# Fitting a nanobody to RecO

We begin with a nanobody that rests all three of its binding loops, the CDRs, against a patch of loops and helices on the DNA repair protein RecO.

RecO sequence: MMAKAEGIIIRTTDYGETNKIVTLYTKEFGKIGLMARGAKKPKNTLSAVSHVLFYGLCLFSKGRGLGTLYQAETLNSFRTIREDIEKMGYAALILELTDRLTEEGQPTQGVFNLLRDILLLIEKGTDPAVLAAIYAMKMMPFAGISPELNKCVHCGNQHITYSFSISGGGFLCPNCQHTDEYALQLSPGVQKLLPIIKAVPLERLGKVSLKPKTIGEIESIIYAYYEQNAGIKLRSRHFLEQLSKFRTK

Starting nanobody: EVQLVESGGGLVQPGGSLRLSCAASGFFRISRWQIGWVRRAPGKGEELVARLIALVDKTYYADSVKGRFTISADISKNTAYLQMNSLRVEDTAVYYCARVLGVSSSGYKFDIWGQGTLVTVSS

Predicted complex (target, then binder):
Amino acid sequence: MMAKAEGIIIRTTDYGETNKIVTLYTKEFGKIGLMARGAKKPKNTLSAVSHVLFYGLCLFSKGRGLGTLYQAETLNSFRTIREDIEKMGYAALILELTDRLTEEGQPTQGVFNLLRDILLLIEKGTDPAVLAAIYAMKMMPFAGISPELNKCVHCGNQHITYSFSISGGGFLCPNCQHTDEYALQLSPGVQKLLPIIKAVPLERLGKVSLKPKTIGEIESIIYAYYEQNAGIKLRSRHFLEQLSKFRTK
Amino acid sequence: EVQLVESGGGLVQPGGSLRLSCAASGFFRISRWQIGWVRRAPGKGEELVARLIALVDKTYYADSVKGRFTISADISKNTAYLQMNSLRVEDTAVYYCARVLGVSSSGYKFDIWGQGTLVTVSS
């Protein structure tokens, strides 16, 4: 009934004039919905913590329905993320994807740690676009759309050059390109990077910087893959695309 | 080309058990996709009774079969299974294995189907 857990608020919804419903993602209990009573009142202790991207220790009631958030203690405020509209945009995308890929009350091994560690790396200054791409690639198995990036998805043979077949679910060699007339041609850099992004452990991720064209191509592949194969269209992706048009660097 | 082949159907008494198999062909890898069992009975629509993402061991069951049916896979054999216990007359249907696309309650799409296997539960 009563529980305490480390969690990240991934979504909030206003409820009436004074309350919020928060969606908290936890390691041990998965995704849970909680009423944050009085969270919209300035003097209420929950008002400062009942926001998207909150990360900390939460005390709450747990049951089959909507629970109640009683207390929360911040572990990291993510100030650097909150002060940068681009970092906040990528954090929002990561949280939206987490929300779409998880079921309430069903903890998924490793997802909380991955989410937390990705956000902490963004806070520390690692490139948020690269980190969001890594997160999205590593979450593909949880959507049941894990791509084949080590061999041709059609014939199973290894080749030097591949195209990417969204409908086929992975790399497609030149001999099998007839199986998908819409297969995407890959720059050599993107072909090399896709399997690395999927496989790299976060603890081995060094300082990384990718050219804007390279990360843009990777992002286009990843999010089209989610849309076509999982039916996931991310609102935060649209915001980031509009933001990039106004930041000409 | 046939990518999914079901087997294991038959006639069984109420309370009995059956195990269905769904053998995937070589290039269709159950380790990369979500697999589901869908049943169809006369006078009823389609029902997604179970689905599995084998790589991450995620399973889902319809309320009508929860606690009685178990979906599983052997990735090395590229085969999924549906263990059906405590069978009831209302479980009588043609059972299909299919690729399931989608992860939300907004709907699922099924685009690679087996031929189906008949399960009859009757005294």

Numbering runs sequentially along each chain, without an antibody scheme. In CDR1, Phe27 lies against RecO His154 and Cys155, Arg32 pairs backbones with RecO Ser146, and Trp33 nestles against RecO Ile145, Gly169 and Asn229. In CDR2, Ile53, Leu55 and Val56 cover RecO Pro141 through Gly144, while Tyr60 meets RecO Glu103. CDR3 sets Val103 against RecO Ala143 and Ile232.

All the structures and binding effects we discuss are computed, and none has been tested experimentally. Each mutant is built on the best design so far, the current lead, and compared with it.

## Mutant 1: S104R

Ser104, in CDR3, has no consistent contact with RecO. With arginine there, predicted affinity is higher, and this becomes the current lead.

Arg104 lies against RecO Glu103 and its neighbour Ser105 reaches RecO Arg100, although Tyr60 loses Glu103. A long, positive side chain plausibly suits this acidic spot.

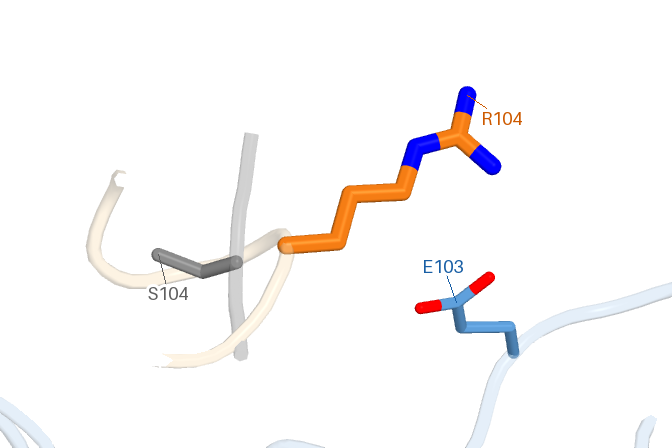
S104R beside RecO Glu103, with the old side chain gray, the new one orange and the target blue. Dashes in these pictures mark polar contacts in a single prediction; the text goes by what most predictions agree on, which may be fewer bonds.

## Mutant 2: V56I/R99L

Val56 sits against RecO Pro141 and Phe142, while Arg99, in CDR3, just grazes RecO Ser167. Computed binding goes down sharply, so we keep the current lead.

The mutant cannot be placed reliably on RecO, which leaves no contacts to interpret and no way to separate the replacements.

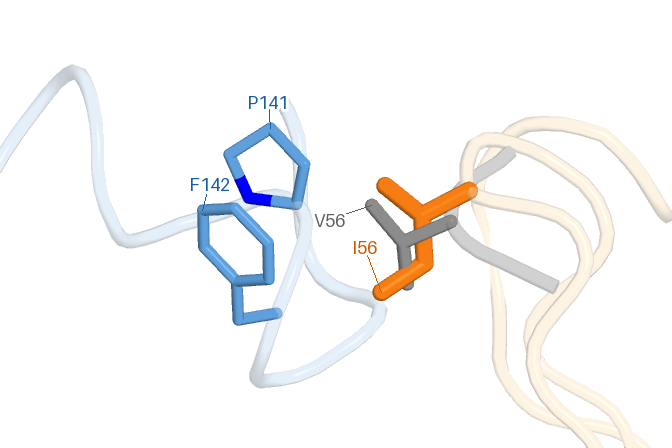
V56I with RecO Pro141 and Phe142.

## Mutant 3: R32K/T59A

Besides its backbone bond, Arg32 lies along RecO Ser146, Pro147 and Glu148. In CDR2, the backbone of Thr59 hydrogen-bonds to RecO Gln106. The pair gives lower predicted affinity and is set aside.

Lys32 keeps the backbone bond and forms a salt bridge with Glu148, but loses Pro147 and sits near the positive RecO Lys198. Ala59 loses its contact, and binder Lys58 stops bonding to the backbone of RecO Leu101. Repulsion and lost contacts may outweigh the salt bridge, though either replacement could be responsible.

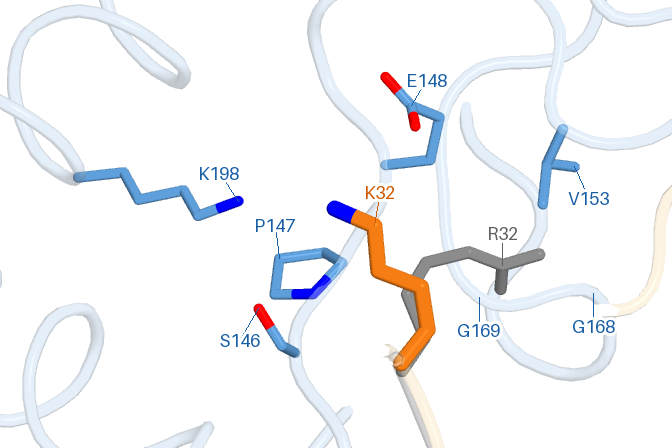
R32K with RecO Ser146, Pro147, Glu148 and Lys198 among the surrounding residues.

## Mutant 4: K58E/S106L

Lys58, in CDR2, bonds to the backbone of RecO Leu101. Ser106, in CDR3, bonds to that of RecO Ala230 and touches Gly231 next to it. Here computed binding goes down, and neither replacement stays.

Glu58 merely brushes RecO Phe142, and Leu106 leans on RecO Ile232. Both hydrogen bonds vanish, as does a salt bridge from binder Arg51 to RecO Glu103. The new hydrophobic contact apparently cannot repay these losses.

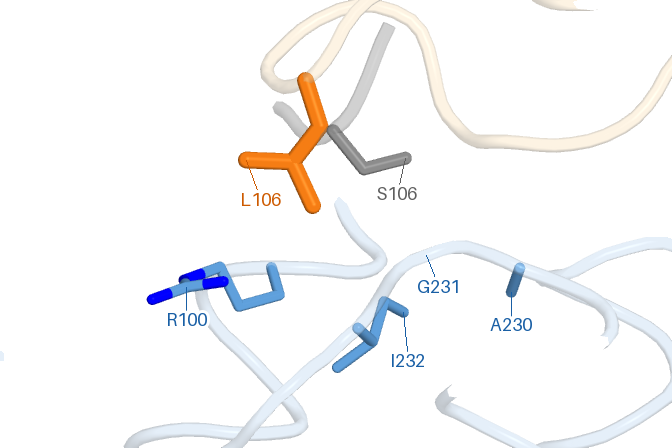
S106L with RecO Arg100, Ala230, Gly231 and Ile232.

## Mutant 5: S105L

Ser105 rests against RecO Arg100, hydrogen-bonding to both its backbone and its side chain. Predicted affinity is much lower with leucine, and the current lead stands.

Leu105 finds no lasting partner, and the nanobody shifts. Its Gln34 loses a backbone bond to RecO Gly144, and its Arg104 approaches the like-charged RecO Lys31. This single replacement suggests that the site needs a small side chain able to hydrogen-bond.

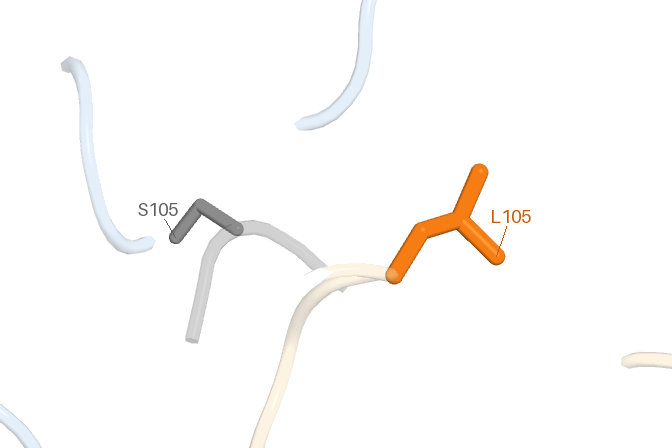
S105L, with the old binder laid onto the new pose and no RecO residue close enough to draw.

## Mutant 6: R99S

We return to Arg99 and its glancing contact with RecO Ser167. Computed binding goes far down, so arginine stays.

Again, no reliable pose emerges. So faint a contact does not explain this; perhaps Arg99 supports the shape of CDR3, which would also fit V56I/R99L.

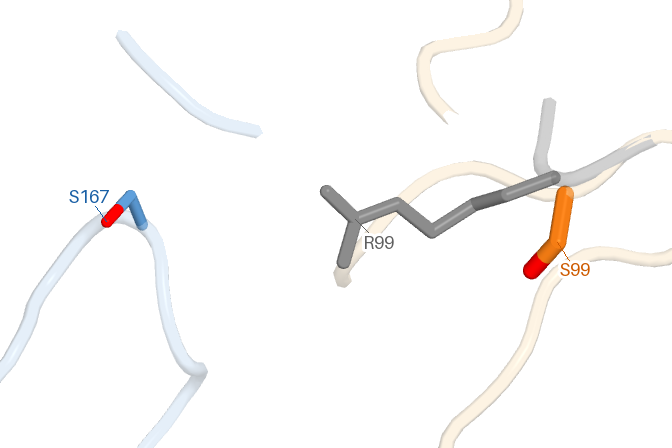
R99S near RecO Ser167, with the mutant laid onto the earlier design's pose.

## Mutant 7: L55A/L101K

Leu55 touches RecO Pro141, and the nanobody's own Leu101, in CDR3, touches RecO Asn229. Computed binding goes up, and both replacements join S104R in the current lead.

Lys101 still lies against Asn229 and now hydrogen-bonds to it, while Ala55 only skims RecO Pro141 and Ser146. Arg32 gains a bond to the backbone of RecO Gly169, and Tyr60 meets RecO Glu103 and Gln106, though binder Ile53 and Lys58 give up some contact. Lysine probably suits a polar amide better than leucine does, but we cannot credit either replacement alone.

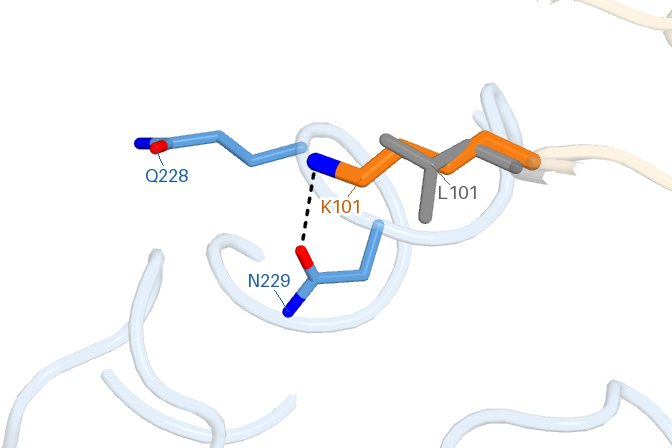
L101K with RecO Gln228 and Asn229.

## Mutant 8: F110L

Phe110, late in CDR3, does not steadily touch RecO. Predicted affinity is about the same, and we keep phenylalanine.

Leu110 makes no steady contact either, so this position seems to tolerate a smaller hydrophobic residue.

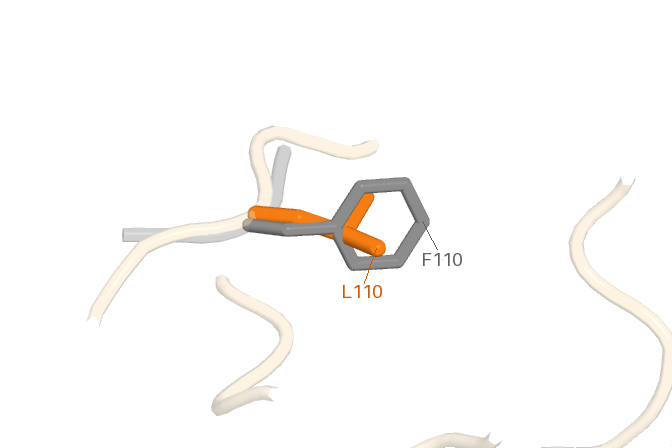
F110L, with no RecO residue close enough to draw.

## Mutant 9: Q34S

Gln34, in CDR1, pairs its backbone with that of RecO Gly144. Computed binding hardly moves, leaving the current lead in place.

Ser34 preserves the bond, presumably because it needs no particular side chain. Binder Arg51 and Tyr60 lose their contacts, while Lys58 regains its bond to RecO Leu101, perhaps compensating.

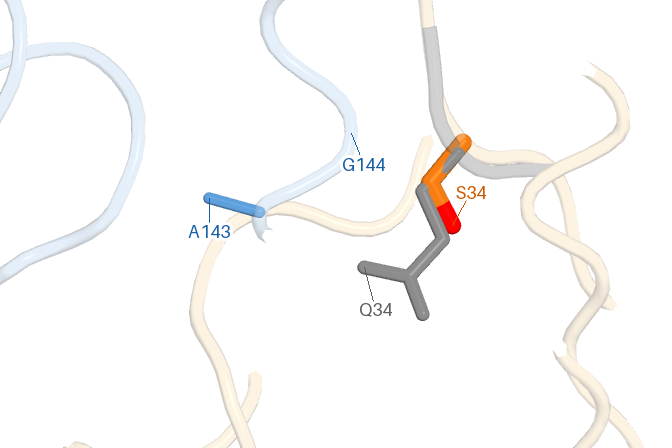
Q34S with RecO Ala143 and Gly144.

## Mutant 10: R29N

Arg29 belongs to CDR1 but has no regular partner on RecO. Asparagine leaves predicted affinity essentially unchanged and is not adopted.

Asn29 has no partner either, which suggests that the charge here matters little.

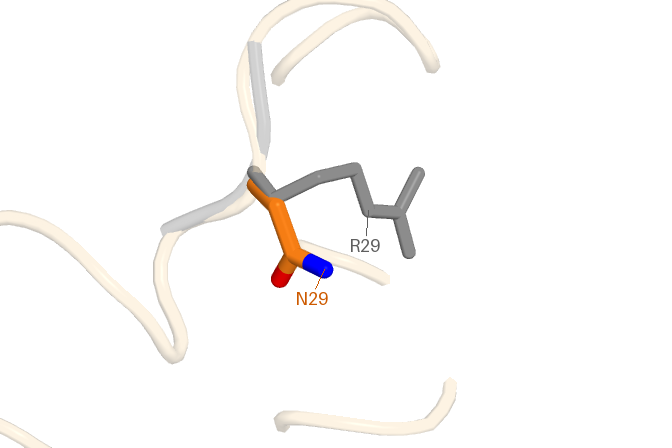
R29N, with no RecO residue within drawing range.

## Mutant 11: K109G

Lys109, in CDR3, makes no persistent contact with the target. With glycine, predicted affinity is lower, so lysine remains.

Gly109 also lacks contact, but binder Lys101 switches its hydrogen bond from RecO Asn229 to the backbone of RecO Gln228. Glycine may loosen the loop and so disturb the interface indirectly.

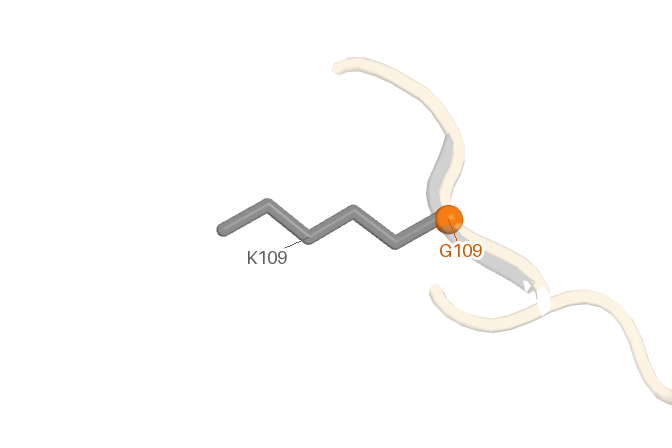
K109G, with no RecO residue near enough to show.

## Mutant 12: Q34S/G107D

Gln34 has its backbone bond to RecO Gly144, while Gly107, in CDR3, has no stable contact. Together the replacements send computed binding down, and we retain neither.

Ser34 keeps the bond and Asp107 finds no partner, while Lys101 again trades RecO Asn229 for Gln228. Since Q34S alone is neutral, suspicion falls on G107D, at least in this pairing. The loop may need a bend that glycine makes easily.

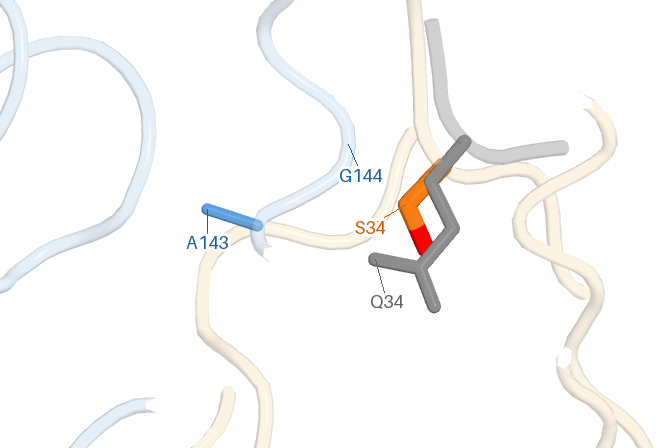
Q34S in the double mutant, with RecO Ala143 and Gly144.

## Mutant 13: G102A/Y108K

Both positions lie in CDR3, where Gly102 lightly touches RecO Asn229 and Ala230, and Tyr108 brushes RecO Glu103. Predicted affinity is far lower, and the current lead holds.

Ala102 just reaches Ala230, and Lys108 has no steady contact. Lys101 loses its bond to Asn229, Val103 leaves RecO Ile232, and Arg32 leaves RecO Glu148. These scattered losses suggest a reshaped loop, which either replacement could cause.

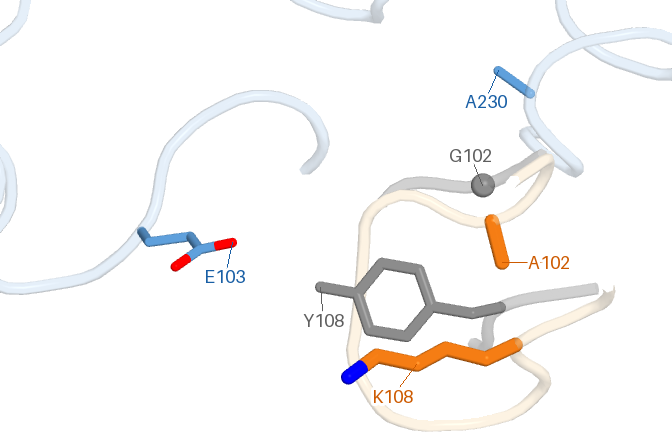
G102A/Y108K with RecO Glu103 and Ala230.

## Mutant 14: R32S/I53T

Arg32 lies along RecO Ser146 and Glu148 and bonds to the backbones of RecO Ser146 and Gly169. Ile53 covers RecO Gly144. Computed binding goes down, so both replacements are dropped.

Ser32 bonds to the backbones of RecO Ile145 and Ser146 but loses Glu148 and Gly169. Thr53 only grazes RecO Pro141 and Gly144, and binder Gln34 loses its backbone bond. Both new side chains are shorter, so lost reach and packing are a likely cause, though their shares are unknown.

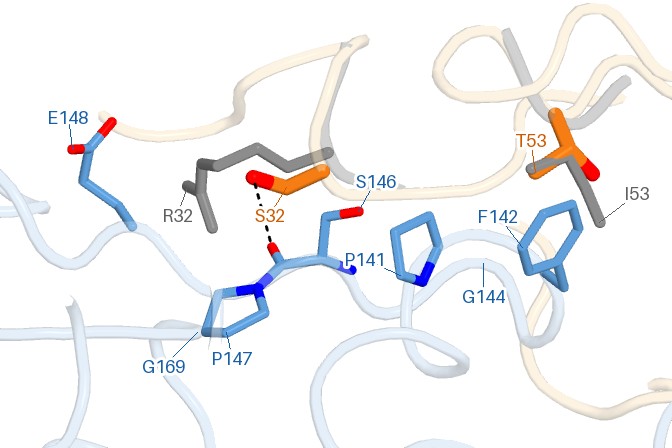
R32S/I53T with RecO residues including Pro141, Gly144, Ser146, Glu148 and Gly169.

## The resulting design

The best design overall is mutant 7, carrying L55A/L101K/S104R. Its predicted affinity is much higher than that of the starting nanobody, and its interface is modelled with confidence.

Final nanobody: EVQLVESGGGLVQPGGSLRLSCAASGFFRISRWQIGWVRRAPGKGEELVARLIAAVDKTYYADSVKGRFTISADISKNTAYLQMNSLRVEDTAVYYCARVKGVRSSGYKFDIWGQGTLVTVSS

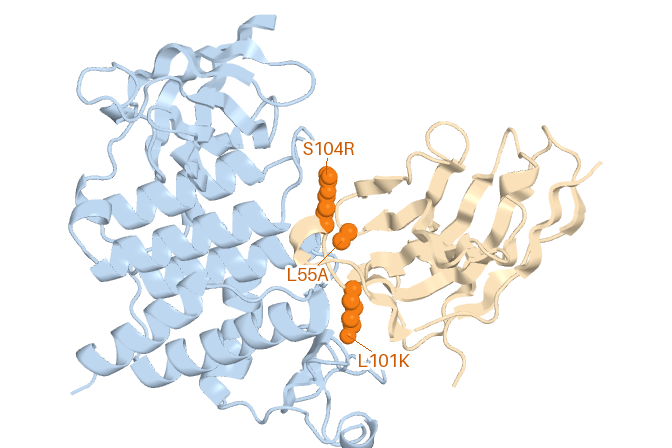
The final complex, with RecO pale blue, the nanobody pale orange and the side chains that differ from the start as orange spheres.

## What RecO wants from a binder

The predictions favor backbone pairing with RecO Gly144 and Ser146, supplied by binder positions 34 and 32, with a long arginine at 32. Around this, the binder's Phe27, Trp33, Ile53, Val56 and Val103 provide aromatic and aliphatic packing.

In CDR3, they favor polar side chains of suitable length: arginine at 104 beside RecO Glu103, lysine at 101 bonding to RecO Asn229 (tested only together with Ala55), and small serines at 105 and 106 for RecO Arg100 and Ala230.

They argue against putting bulky hydrophobic residues in place of those serines, and against removing Arg99. Binder Gly102, Gly107, Tyr108 and Lys109 also call for caution, since they may shape the loop despite scarcely meeting RecO. Positions 29, 34 and 110 tolerate the single replacements tried, with no predicted gain.